Designing a small protein binder for guanylate kinase

The target is guanylate kinase from Pseudomonadota bacteria, an enzyme that transfers a phosphate from ATP to GMP. The site considered here spans helices, strands and loops, and it mixes charged, polar and nonpolar side chains.

Target sequence: MSEGTLFIISAPSGAGKTSLIKCALKGLDNVSVSISHTTRLPRPGESDGINYHFISQCEFESMKKESKFLESAQVHGNYYGTSRDCVEKILLKGGDVVLEIDWQGANQVREIFDNCCSIFILPPSKDELRRRLIKRGQDKEETIKKRVAAAQEEMSHYNEANIIIVNDDFQASCSRLKAILEKQCDDNSTKSADQKLNILLTDLLS

Starting binder, 78 residues: MSIVEKAEEFDDEEALELLDLADEMASESPRIQAEILAELFGVDEELDEEKEERFKEEMAEIYQRLVERLYERRKAAQ

All structures and outcomes here are computer predictions, untested by experiment. Each variant is made from the best design so far, called the reference, and compared with it. The starting binder is the first reference, and it cannot be placed reliably on the target.

The first variant changes binder arginine 31 to lysine in helix 3, with no known contacts to go on. Carrying this edit, the binder is predicted to attach less firmly. It still has no reliable placement to explain why, and the edit is dropped.

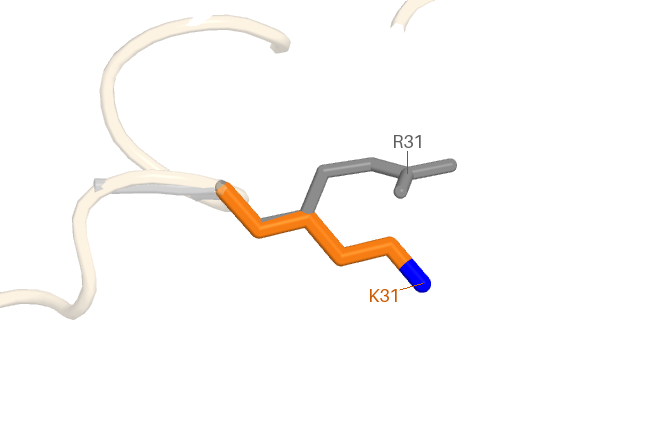
Arginine 31 (gray) to lysine (orange), with the old binder overlaid on the new pose and no target residue (otherwise blue) near enough to draw. Dashes in these pictures mark polar contacts in a single prediction; some don't hold up in repeat predictions, and the text doesn't count them.

Next comes methionine 25 to valine in binder helix 2, again without known partners. Shortening and branching this nonpolar side chain does essentially nothing to predicted binding. Placement stays uncertain, and methionine remains.

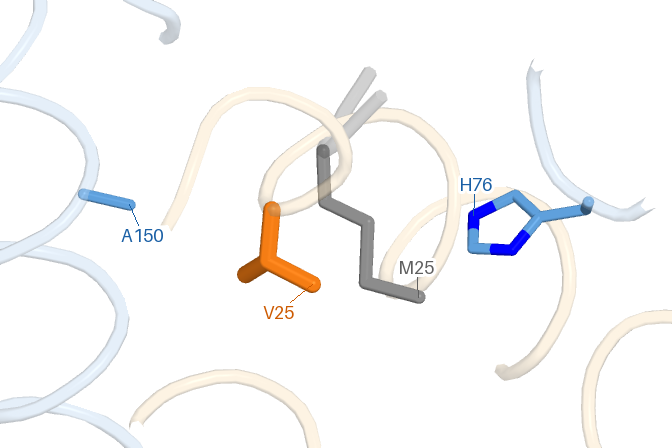
Methionine 25 to valine, with target His76 and Ala150.

Three edits now come together: leucine 21 to tyrosine and glutamate 24 to leucine in helix 2, and glutamate 28 to serine in the following loop. This binder is predicted to be impaired in binding. With no trustworthy contacts before or after, no single edit can be blamed, and none is kept.

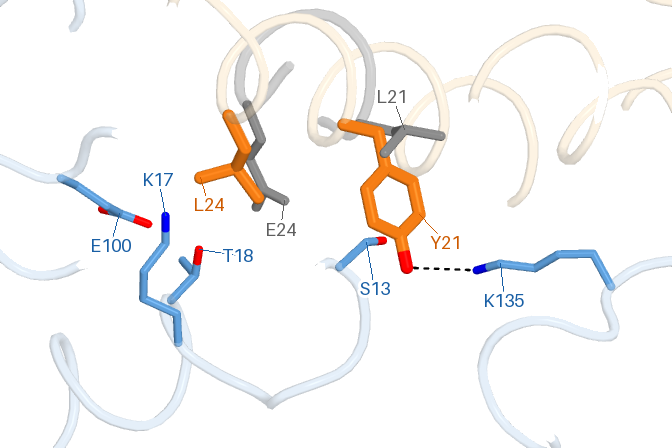
Glutamate 24 to leucine and leucine 21 to tyrosine, overlaid in the new pose, with target Ser13, Lys17, Thr18, Glu100 and Lys135.

Changing serine 27 to lysine adds a positive charge to that loop. The variant is predicted to bind less strongly than the reference. Its position is too uncertain to suggest a cause, and serine stays.

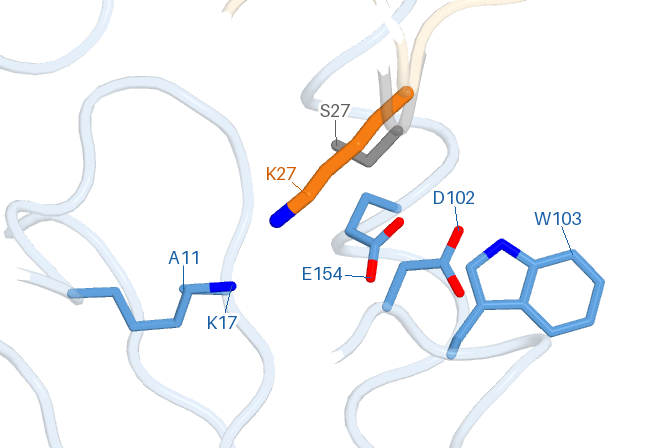
Serine 27 to lysine, with target Ala11, Lys17, Asp102, Trp103 and Glu154.

Serine 27 to lysine appears again, alongside alanine 26 to glycine in the loop and arginine 74 to tryptophan in helix 4. When these enter the reference, predicted binding improves, and the binder takes a definite position. Its Trp74 rests against target Pro44 and Gly45, its Gly26 grazes target Val75 and His76, and its Lys27 sits near the like charge of target Lys17. Since the lysine alone does worse, the gain probably requires the tryptophan's broad surface, the glycine's flexibility, or both. This variant becomes the reference.

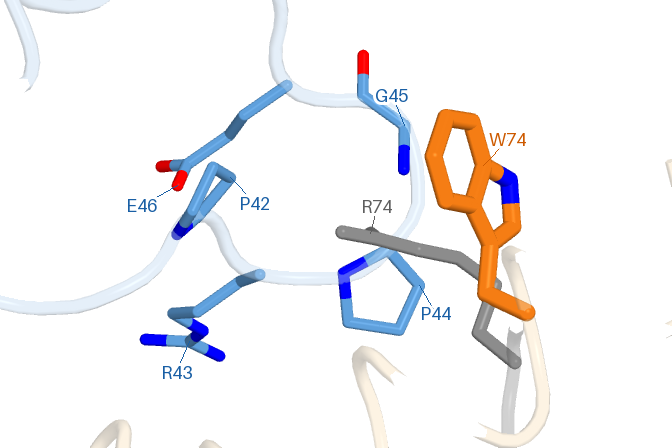
Arginine 74 to tryptophan, with target Pro42 through Glu46.

The next edit is glutamate 28 to alanine, at a loop residue that only brushes target Ser13 and Ala150. This binder is expected to bind far more avidly than the reference, and replaces it. Ala28 settles against target Ala150. Binder Leu21 now meets target Arg147, while binder Glu24 meets target Ser13 and moves its salt bridge, a pairing of opposite charges, from Lys135 to Arg147. Binder Lys27 leaves target Lys17, and binder Ile32 leaves target Lys146. Removing a negative charge near target Glu153 plausibly relieves repulsion and lets the whole interface reseat.

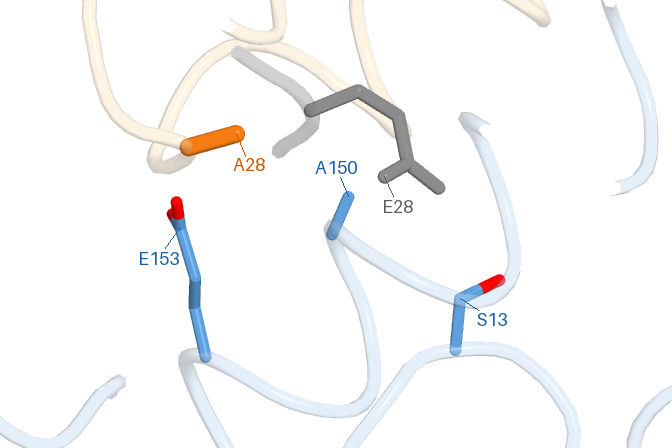
Glutamate 28 to alanine, with target Ser13, Ala150 and Glu153.

Another variant combines lysine 27 to tyrosine with methionine 59 to valine and leucine 70 to tryptophan, both in helix 4. The lysine touches target Val75 and pairs with Asp102, while the methionine and leucine lie against target His76 and Pro44, respectively. Carrying these edits, the binder is predicted to attach far less firmly, and its placement becomes unreliable. Losing the salt bridge may contribute, as may the altered helix packing. The reference stands.

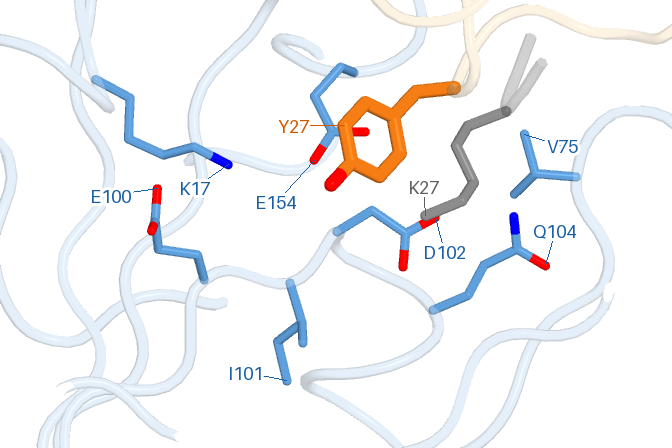
Lysine 27 to tyrosine, with target residues including Val75, Asp102 and Gln104.

Glutamate 24 to methionine and lysine 27 to glycine come next, with leucine 40 to tyrosine in helix 3. The glutamate pairs with target Arg147 and the lysine with target Asp102, while the leucine has no consistent partner. What this variant does to predicted binding is reduce it sharply, so it is discarded. No dependable pose remains. Removing both salt bridges is a likely cause, though the edits are not tested separately.

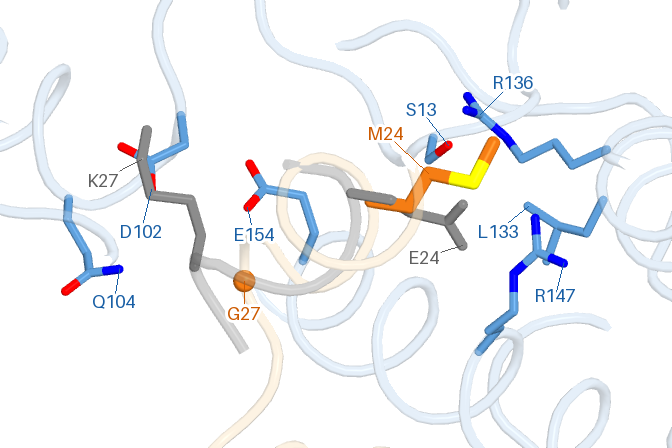
Glutamate 24 to methionine and lysine 27 to glycine, overlaid on the reference pose, with target residues including Ser13, Asp102 and Arg147.

The following variant changes glycine 26 to glutamine and serine 29 to valine in the loop, and tyrosine 63 to threonine in helix 4. The glycine skims target Val75 and His76, the serine hydrogen bonds to target Glu153, and the tyrosine lies against target Arg40 and His76. Carrying these edits, the binder is severely impaired in modelled binding and can no longer be placed with confidence. Valine lacks serine's hydroxyl, threonine lacks tyrosine's reach, and glutamine may crowd the loop, so any could be responsible. All are dropped.

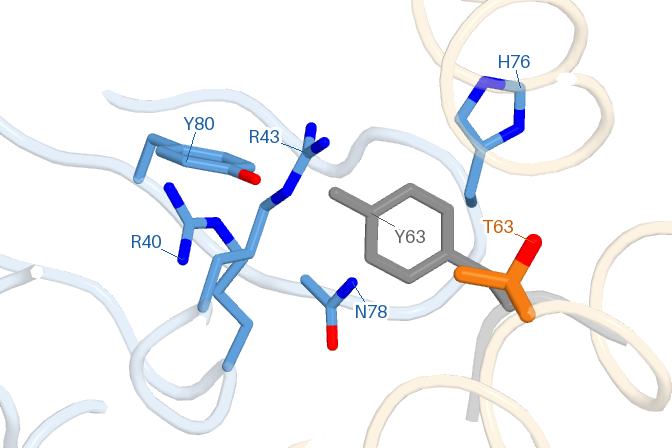
Tyrosine 63 to threonine, overlaid on the reference pose, with target Arg40, Arg43, His76, Asn78 and Tyr80.

Now consider lysine 27 to arginine, glutamate 39 to aspartate in helix 3, and tryptophan 74 to alanine. On the target, the lysine contacts Val75 and Asp102, the glutamate Glu142, and the tryptophan Pro44 and Gly45. The variant is predicted to bind more strongly and becomes the reference. Arg27 keeps the lysine's partners, reaches target Ala73 and hydrogen bonds to target Gln104. Asp39 trades an acidic neighbor for a salt bridge with target Lys146. Either change could explain the gain. Ala74 makes no lasting contact, so the tryptophan seems dispensable in this setting.

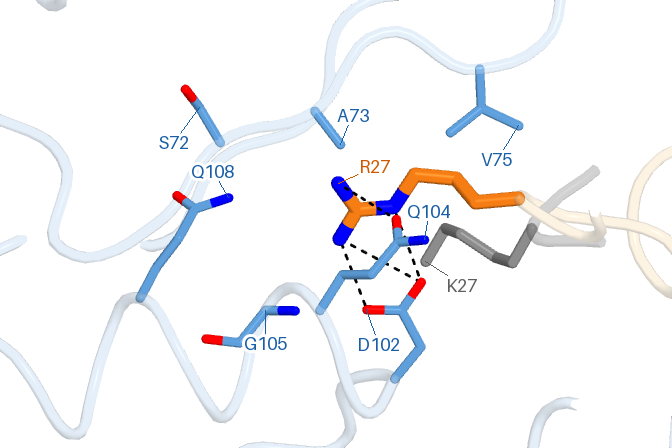
Lysine 27 to arginine, with target residues including Ala73, Val75, Asp102 and Gln104.

Serine 29 to arginine is then combined with glutamate 35 to aspartate in helix 3 and alanine 60 to asparagine in helix 4. The old residues touch target Glu153, Lys146 and His76, respectively. When these edits are introduced, predicted binding declines steeply, and they are not retained. Arg29 forms a salt bridge with target Glu153, and Asp35 and Asn60 gain hydrogen bonds to target Lys146 and Gly77. However, the serine's hydrogen bonds vanish, as do the bond from binder Arg27 to target Gln104, the packing of binder Ile36 on target Arg147, and binder Asp39's salt bridge. The new contacts apparently come at the cost of the wider fit.

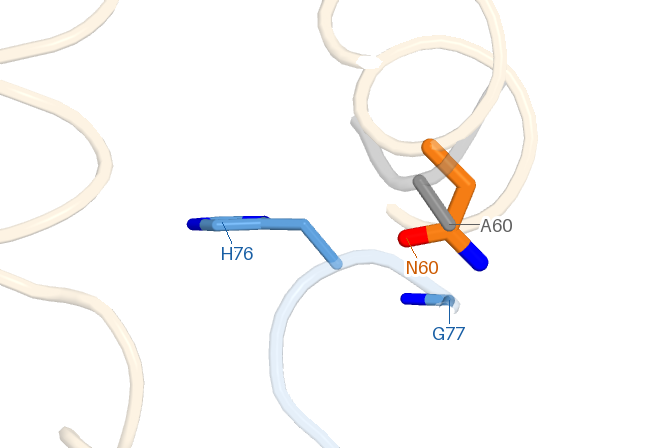
Alanine 60 to asparagine, with target His76 and Gly77.

Another set comprises glycine 26 to valine, isoleucine 36 to methionine in helix 3, and tyrosine 71 to glutamate in helix 4. On the target, the glycine borders Val75 and His76, the isoleucine leans on Lys146 and Arg147, and the tyrosine covers Leu41 and Pro42. This binder is expected to bind far less avidly, and it has no clear placement. A crowded loop, altered helix packing or a charge facing a nonpolar patch might each be at fault. The reference is unchanged.

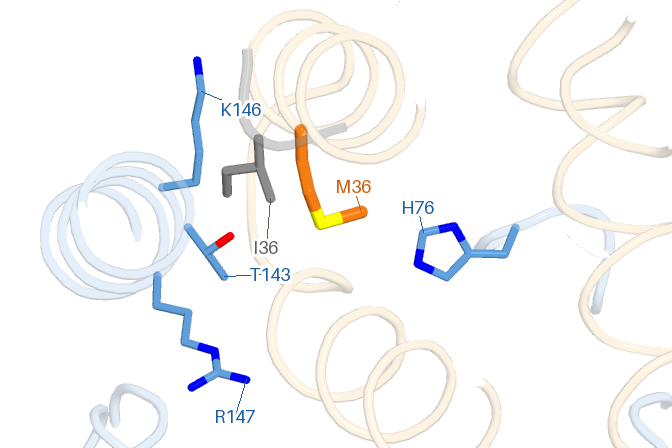
Isoleucine 36 to methionine, with target His76, Thr143, Lys146 and Arg147.

Alanine 22 to tyrosine alters a helix 2 residue that sits against target His76 and makes a backbone hydrogen bond to it. Carrying this edit, the binder is predicted to attach much less firmly. Tyr22 still touches the histidine but loses the bond, while binder Leu19 and Glu24 pick up target Arg43 and Leu133. The ring is probably too large for this close approach, and alanine is kept.

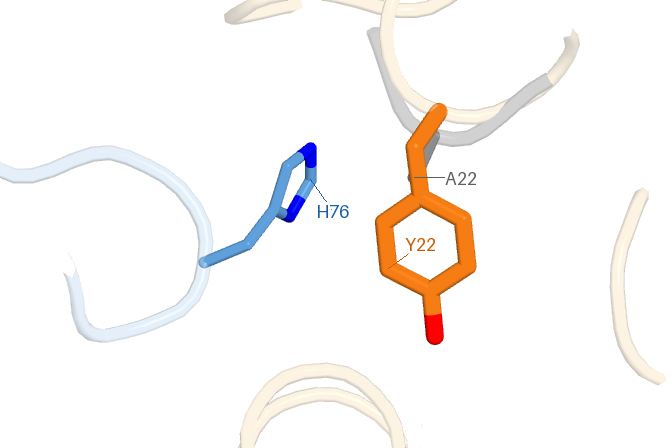
Alanine 22 to tyrosine, with target His76.

Alanine 28 to phenylalanine returns to the loop, where the alanine now lightly touches target Ala150 and Glu153. The predicted effect is to reduce binding, so the edit is dropped. Phe28 presses on target Ala150, and binder Glu24 takes over from Leu21 in packing against target Arg147. Binder Arg27 loses target Ala73 and Val75, suggesting that the rigid ring displaces its neighbor.

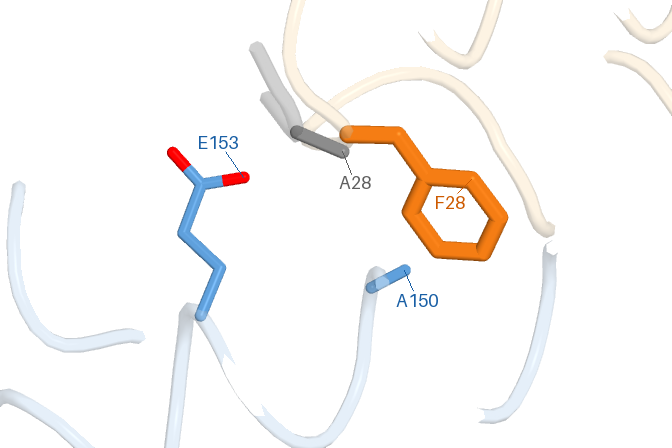
Alanine 28 to phenylalanine, with target Ala150 and Glu153.

Alanine 28 to arginine starts from the same light contacts. Carrying it, the binder is about unchanged in predicted binding, and alanine stays. Arg28 forms salt bridges with target Asp102 and Glu154, hydrogen bonds to Gln104, and lies along Ala150 and Glu153. Meanwhile target Glu153 loses a hydrogen bond from binder Ser29 and its packing with binder Ile32. Gains and losses seem to cancel, so size alone does not appear to govern this position.

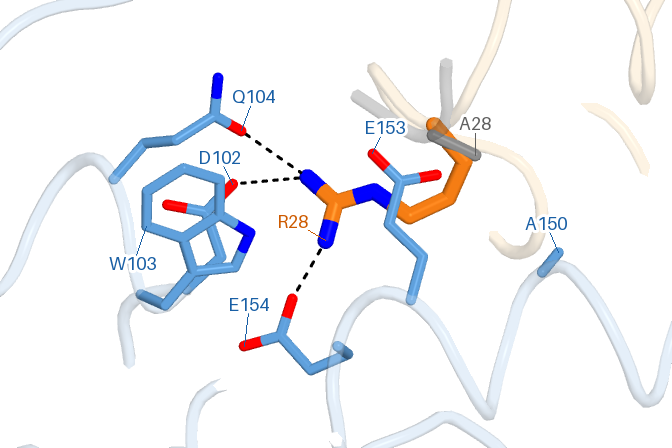
Alanine 28 to arginine, with target residues including Asp102, Gln104, Glu153 and Glu154.

The best design overall carries alanine 26 to glycine, serine 27 to arginine, glutamate 28 to alanine, glutamate 39 to aspartate and arginine 74 to alanine. It is predicted to bind far better than the start, with a confidently modelled interface.

Final sequence: MSIVEKAEEFDDEEALELLDLADEMGRASPRIQAEILADLFGVDEELDEEKEERFKEEMAEIYQRLVERLYERAKAAQ

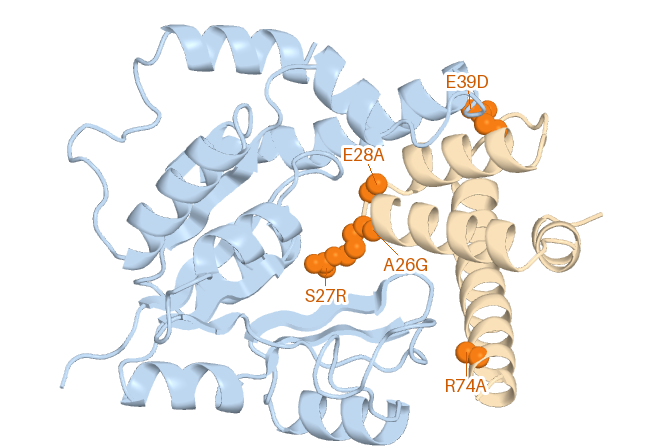
The final complex, with the target pale blue, the binder pale orange and side chains that differ from the start as orange spheres.

The predictions favor a binder loop suited to the target's acidic patch: arginine at 27 for target Asp102 and Gln104, serine at 29 for target Glu153, and probably glycine at 26. The clearest evidence concerns binder position 28, where alanine or arginine is preferred to glutamate or phenylalanine, and position 22, where small alanine suits target His76.

Around this center, on less direct evidence, they favor acidic binder residues at 17, 20, 23, 24 and 39, facing the target's basic Arg43, Lys135, Arg136, Lys146 and Arg147. Nonpolar binder Leu21, Ile32 and Ile36 cover the target helix around Arg147, while binder Met59, Tyr63, Leu70 and Tyr71 cover target His76 and the loop from Arg40 to Pro44. The predictions argue against a bulky ring at 22, a negative charge at 28, and edits that give up established salt bridges or hydrogen bonds without an equal return.